# Fitting a minibinder to a strand edge and a helical face of YqhY

The site on YqhY, an uncharacterized protein from Bacillus subtilis, poses a mixed chemical problem. A strand edge offers backbone groups for hydrogen bonding, while neighbouring helices present greasy side chains among polar and charged ones. A 94-residue minibinder has to cover the former without stranding the latter. All structures and outcomes here are computed, and nothing was measured.

Target sequence: MKDNSLLKMDHEDTHLGKVEIAPEVIEVIAGIAASEVDGVAEMRGNFATGVVERFGKVNHGKGVKVDLADDGITIDVYCVVTFGVSIPKVAASVQENIRQTLLNMTSLSINEINIHIVGIQFDTKAQEVQIDEEM

Starting binder: SDTIILAFTGNPDEDALAALRFFRFALPYPRARRVGLEIFREIRERIERGAPDPVGDAELRLRRAAARLARRDPQSAKMLRLLARLMRHIRLNQ

Structure prediction before any mutation:
């Protein structure tokens, strides 16, 4: 198929044909699910800035990259967490909420969900403890 | 063939309808699915007659339905809230 960017779903209603989802839709759904988790302060990726929102092309707040592999779907999530949380617990909650949300909304099973904690927010308006941004 | 495609085309009305249509097939929660179908039909009609901001109307309807179900069916309510946030995303990215 020429358009390999579409993810095919096995739908229980087989007499209704096939259902396909573009990976960018999965990125948005996963970003929404990640942002719902207590302890996640914001979504941040390489291009996660307010500038992207103002230009009308928004993948900013998601901080999510979906990769299609031969053996399944890999999702990478980049987020900033609130100071004082247990990072391993928040990461596990983000993984679980993304997995359940995608299963419930799309019937997709995700092979791998990688959580990258790229910052810690200390106050409501103070962030920029840039632990992982120092390259 | 009979393929349902969910993608972001840049047309918010088309994208919202595709998401709402997809929702009615994919969700395992019957009450959320029924509400989603009702909203899909209403929004399609509003788009056909040129009503203003049908995507914003979809978001509002989804949020209201989620609030009504929050105590009785929290799983359906969660899915409807997520779909409402998806409508907001579509609307803001036109």
């Amino acid at each position: 198929m020429k358009d390999n960017s579409l993810l095919k779903m096995d739908h229980e209603d087989t007499h209704l044909g096939k259902v396909e989802i573009a990976p960018e839709v999965i990125e948005v759904i996963a970003g929404i699910a990640a942002s719902e988790v207590d302890g996640v302060a914001e979504m941040r990726g390489n291009f996660a800035t307010g500038v992207v929102e103002r230009f009308g092309k928004v993948n900013h707040g998601k901080g999510v990259k979906v990769d299609l592999a031969d053996d399944g779907i890999t999702i990478d999530v980049y987020c900033v967490v609130t100071f004082g949380v247990s990072i391993p617990k928040v990461a596990a909650s983000v993984q679980e909420n993304i997995r359940q949300t995608l299963l419930n909304m799309t019937s997709l099973s995700i092979n791998e969900i990688n959580i990258h904690i790229v910052g810690i927010q200390f106050d409501t308006k103070a962030q920029e403890v840039q632990i992982d941004e120092e390259m | 063939s009979d393929t349902i495609i969910l993608a972001f085309t840049g047309n918010p009305d088309e994208d919202a309808l595709a998401a709402l249509r997809f929702f009615r097939f994919a969700l395992p929660y019957p009450r959320a699915r029924r509400v989603g179908l009702e909203i899909f039909r209403e929004i399609r009609e509003r788009i056909e007659r040129g009503a203003p901001d049908p995507v914003g109307d979809a978001e509002l309807r989804l949020r209201r339905a989620a609030a009504r179900l929050a105590r009785r069916d929290p799983q359906s309510a969660k899915m409807l809230r997520l779909l409402a946030r998806l409508m907001r995303h579509i609307r803001l990215n036109q």

Residues of YqhY are marked "target"; all others belong to the binder. Each mutant is built on and compared with the current lead, initially the starting binder.

## 1. P28->A

What happens when P28->A removes a loop proline?

Prediction: The mutation is predicted to strengthen binding and is carried forward. Proline rests against target N104; alanine keeps that contact and adds a backbone-to-backbone hydrogen bond. Unlike proline, alanine has an amide hydrogen and a freer backbone, either of which could allow the bond.

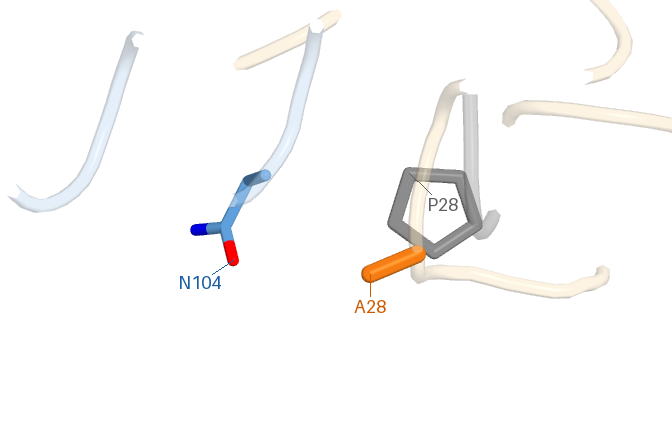
P28->A beside target N104, with the old side chain gray, the new one orange and target residues blue. These views use one predicted model apiece and draw its polar contacts as dashes; only those that persist from model to model count as bonds in the text.

## 2. I4->R, F8->L

How does the binder respond to I4->R in its first strand and F8->L in the following loop?

Prediction: A large predicted loss. R4 keeps the strand pairing and forms salt bridges with target D10 and D13, but gives up packing on target V19. L8 no longer reaches target V28, and the pose shifts. The salt bridges may not repay the lost hydrophobic contact.

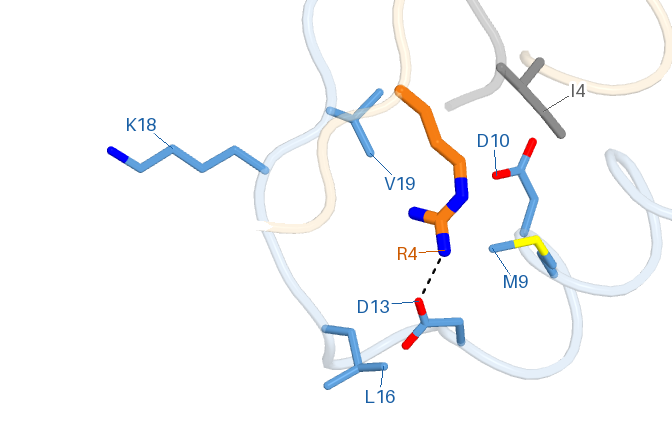
I4->R among target M9, D10, D13 and V19, with the old binder laid onto the new pose.

## 3. I5->N, F23->K, R85->Y

What follows from I5->N in the strand, F23->K in helix 1 and R85->Y in helix 4?

Prediction: The mutant is far less likely to bind, by the model. In the current lead, I5 grazes target E20, F23 covers target I29 and M105, and R85 contacts target I32, S35 and E36, the last through a salt bridge. The mutant cannot be placed reliably, so blaming a buried lysine or a missing salt bridge is conjecture.

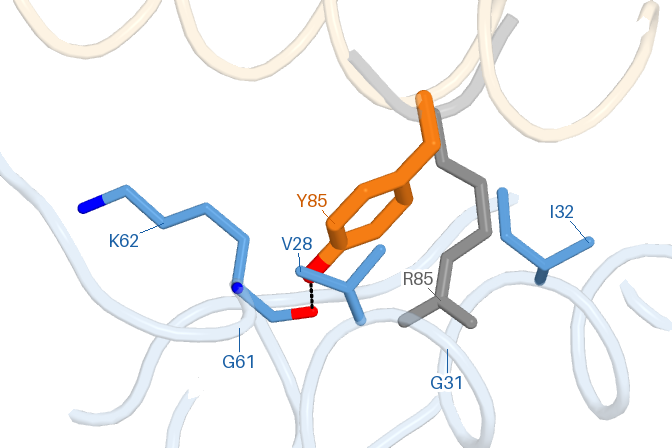
R85->Y near target V28, G31 and I32, with the old binder laid onto the new pose.

## 4. T9->D, L27->V, L83->I

What do the loop mutations T9->D and L27->V do alongside L83->I in helix 4?

Prediction: Together they are predicted to weaken binding. L27 packs against target M105 and L83 brushes it, whereas neither replacement holds a steady contact. Position 9 has none before or after. The pose shifts and F8 leaves target E24 and V28, so poorer packing is a plausible cause.

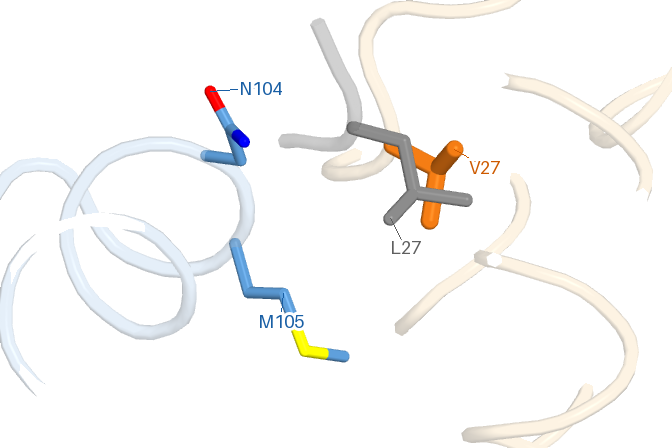
L27->V beside target N104 and M105.

## 5. T3->V, I4->R, N93->S

How do the strand mutations T3->V and I4->R fare with N93->S near the C terminus?

Prediction: This mutant is inferior by the score. T3 lies against target K18 and E20, while V3 only skims the target. Position 4 exchanges backbone bonds with target K18 and E20 for bonds with target V19, E20 and I21, suggesting a slipped strand. Position 93 stays marginal.

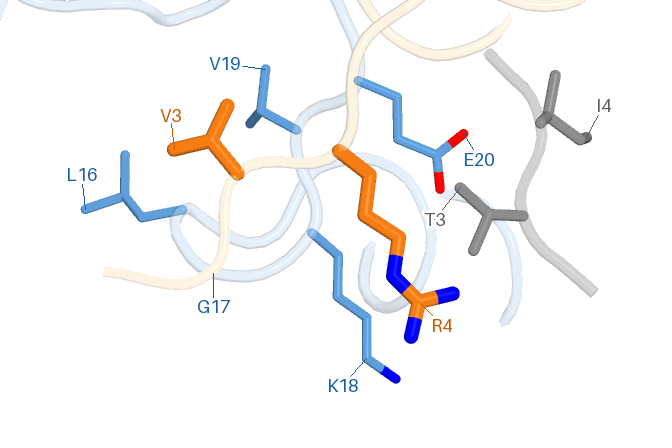
I4->R and T3->V along target L16 to E20, with the old binder laid onto the new pose.

## 6. I4->F, F25->Y

What comes of I4->F in the strand with F25->Y in helix 1?

Prediction: A predicted gain, and both mutations enter the current lead. F4 preserves isoleucine's backbone bonds and its contact with target V19. F25 only brushes target H11, while Y25 settles against target L16 and V19. Fuller coverage of this greasy patch may explain the gain, though neither mutation is tested alone.

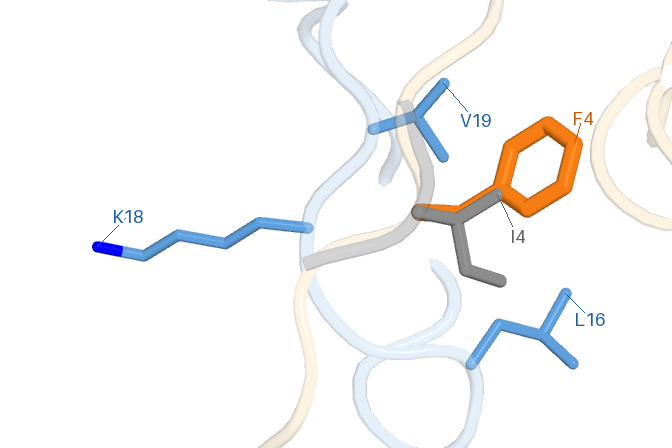
I4->F beside target L16, K18 and V19.

## 7. F8->L, Y29->S, N93->S

What if F8->L, Y29->S and N93->S shrink three loop side chains?

Prediction: The mutant is about level by the score and is not kept. L8 loses target V28 but makes a backbone hydrogen bond to target E24. The serines give up Y29's hydrogen bond and packing with target N104 and N93's contact with target V58. New packing by F4 and R21 on target L16 may compensate.

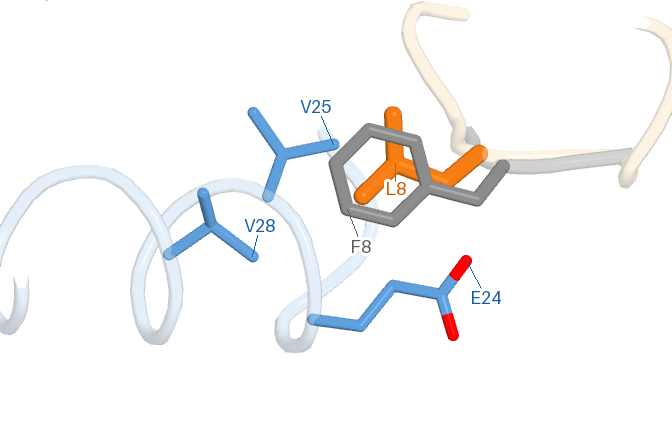
F8->L beside target E24, V25 and V28.

## 8. I5->V, A7->S, Y25->S

Where do I5->V in the strand, A7->S just beyond it and Y25->S in helix 1 take the design?

Prediction: It is predicted to bind more tightly and becomes the current lead. S25 trades tyrosine's packing for contact with target T14 and a hydrogen bond to its backbone, while F4 picks up target L16. V5 loses isoleucine's contact with target L6, and position 7 remains peripheral. The small hydroxyl side chain at 25 may suit this spot, but credit belongs to the set.

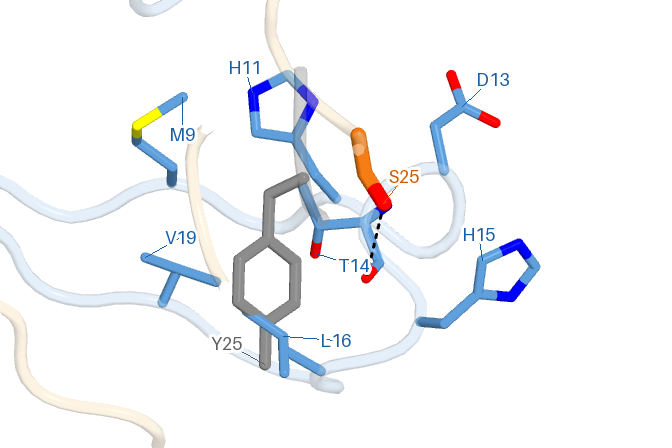
Y25->S near target T14, L16 and V19.

## 9. D2->P, F4->Y, L82->T

What results from D2->P near the N terminus, F4->Y in the strand and L82->T in helix 4?

Prediction: Predicted binding hardly changes, so the current lead stays. P2 adds contacts with target E12 and G17. Y4 keeps target V19 and hydrogen-bonds to the backbone of target M9, E12 and D13. T82 hydrogen-bonds to target E36 but loses leucine's packing on target I32 and T101. These changes may cancel.

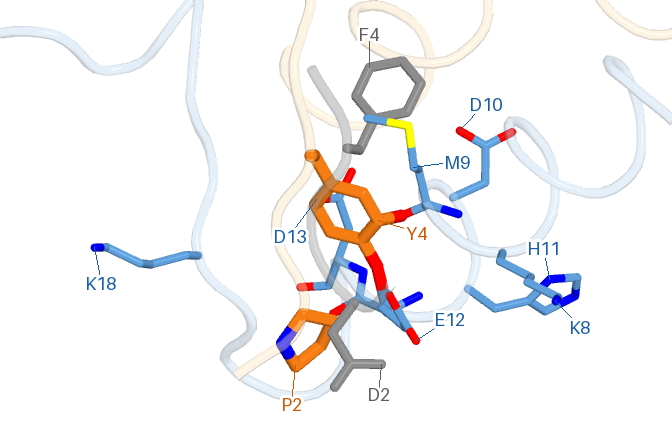
F4->Y and D2->P near target M9, E12, D13 and K18, with the old binder laid onto the new pose.

## 10. V5->Y

What does a larger strand side chain, V5->Y, do?

Prediction: The mutant is about as likely to bind, by the model, and is set aside. Valine grazes target E20, whereas tyrosine packs against target K2, L6 and E20 and hydrogen-bonds to that lysine. The added contacts do not explain the flat result.

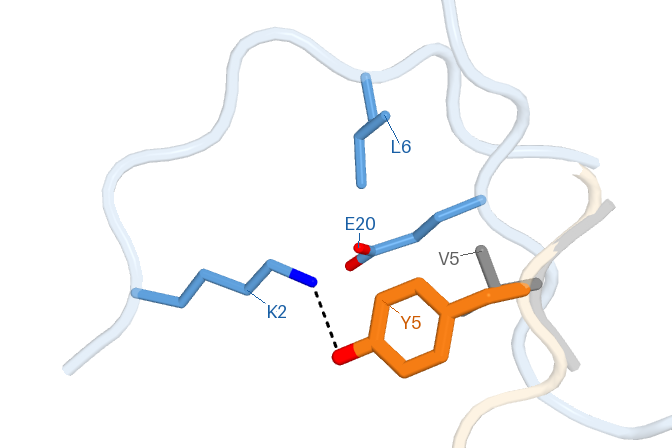
V5->Y beside target K2, L6 and E20.

## 11. A28->P

How does A28->P, restoring the loop proline, behave in this background?

Prediction: It is predicted to bind more weakly. The backbone bond to target N104 disappears, as do Y29's hydrogen bond to that residue and L27's packing on target M105. This mirrors the first mutant and suggests that proline hinders the fit of the whole loop.

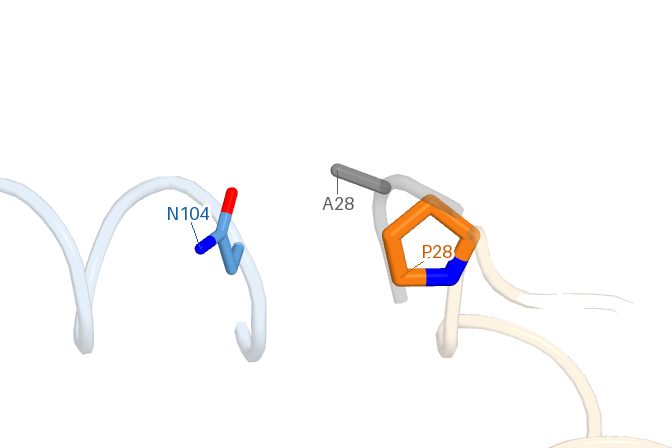
A28->P beside target N104.

## 12. F4->R, Y29->S, L82->T

What happens when F4->R in the strand joins Y29->S in the loop and L82->T in helix 4?

Prediction: A predicted loss. R4 lacks phenylalanine's packing on target L16 and V19 and its backbone bond to target K18. S29 releases target N104, and T82 retains only target M105. The latter two mutations also occur in neutral mutants, which casts suspicion on arginine without isolating it.

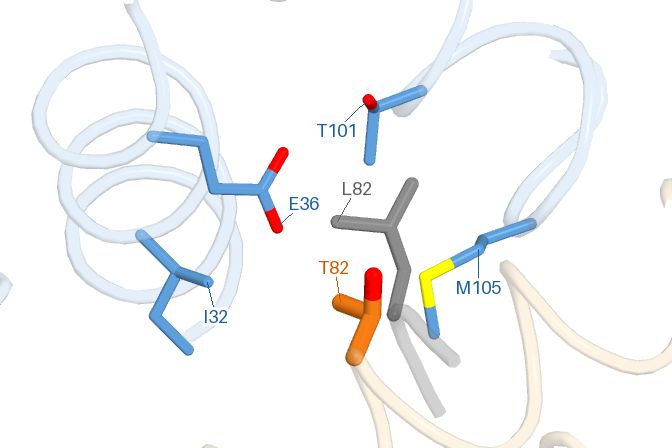
L82->T among target I32, E36, T101 and M105.

## 13. D2->P

What does D2->P, just before the strand, do alone?

Prediction: It is probably inferior by the score and is not kept. Proline retains aspartate's backbone bond with target K18 and adds contact with target G17. However, F4 leaves target L16 for target M9 and E12, and F22 loses target M9 and T106, so any cost may be indirect.

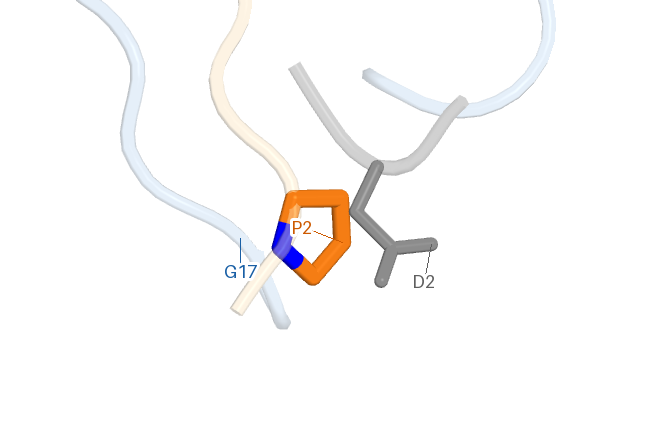
D2->P beside target G17.

## 14. S1->D, L27->R, Y29->S

How does the terminal mutation S1->D combine with L27->R and Y29->S in the loop?

Prediction: There is no clear predicted gain or loss, and the current lead stands. Position 1 makes no lasting contact either way. S29 releases target N104 and A28 loses its backbone bond there. R27 supplies such a bond instead, while moving from target M105 to target L103 and N104, which may preserve the loop's attachment.

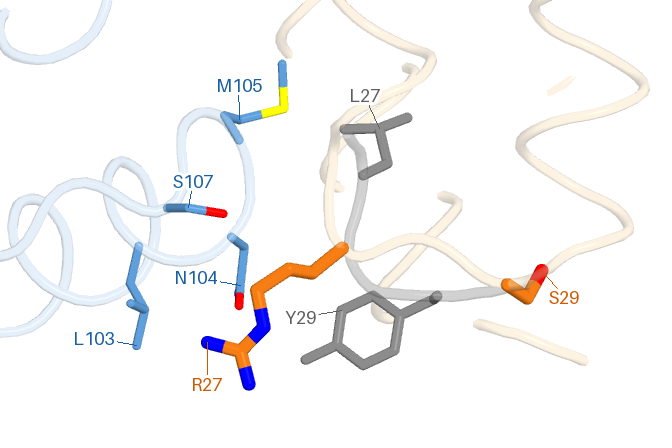
L27->R and Y29->S near target L103, N104, M105 and S107.

## What this target wants

The best design overall is mutant 8, far superior to the start by the score and with a confidently predicted interface. Relative to the start, it carries I4->F, I5->V, A7->S, F25->S and P28->A.

Final binder: SDTFVLSFTGNPDEDALAALRFFRSALAYPRARRVGLEIFREIRERIERGAPDPVGDAELRLRRAAARLARRDPQSAKMLRLLARLMRHIRLNQ

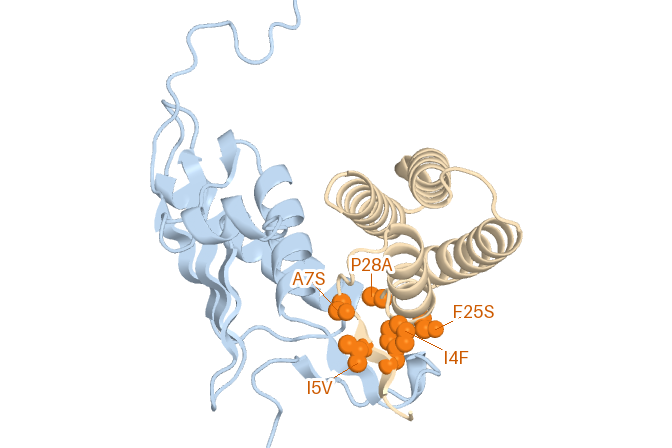
The final complex, with the target pale blue, the binder pale orange and side chains that differ from the start as orange spheres.

The predictions favor backbone pairing of binder positions 2, 4 and 6 with target K18, E20 and A22, surrounded by hydrophobic packing. F4 covers target L16 and V19, L6 and F22 meet target I21, and F23, L27 and L82 gather around target M105. R85 adds a salt bridge to target E36. These roles come from the modelled structures, since none of those side chains is varied alone.

The predictions also favor an aromatic ring at 4, serine at 25 (in combination with V5 and S7), and alanine at 28, whose backbone bonds to target N104. They argue against proline at 28 and probably at 2. On evidence from combined mutations only, they also disfavor arginine at 4 and the sets containing lysine at 23 or valine at 27. Extra contacts, such as those from tyrosine at 5, need not improve predicted binding.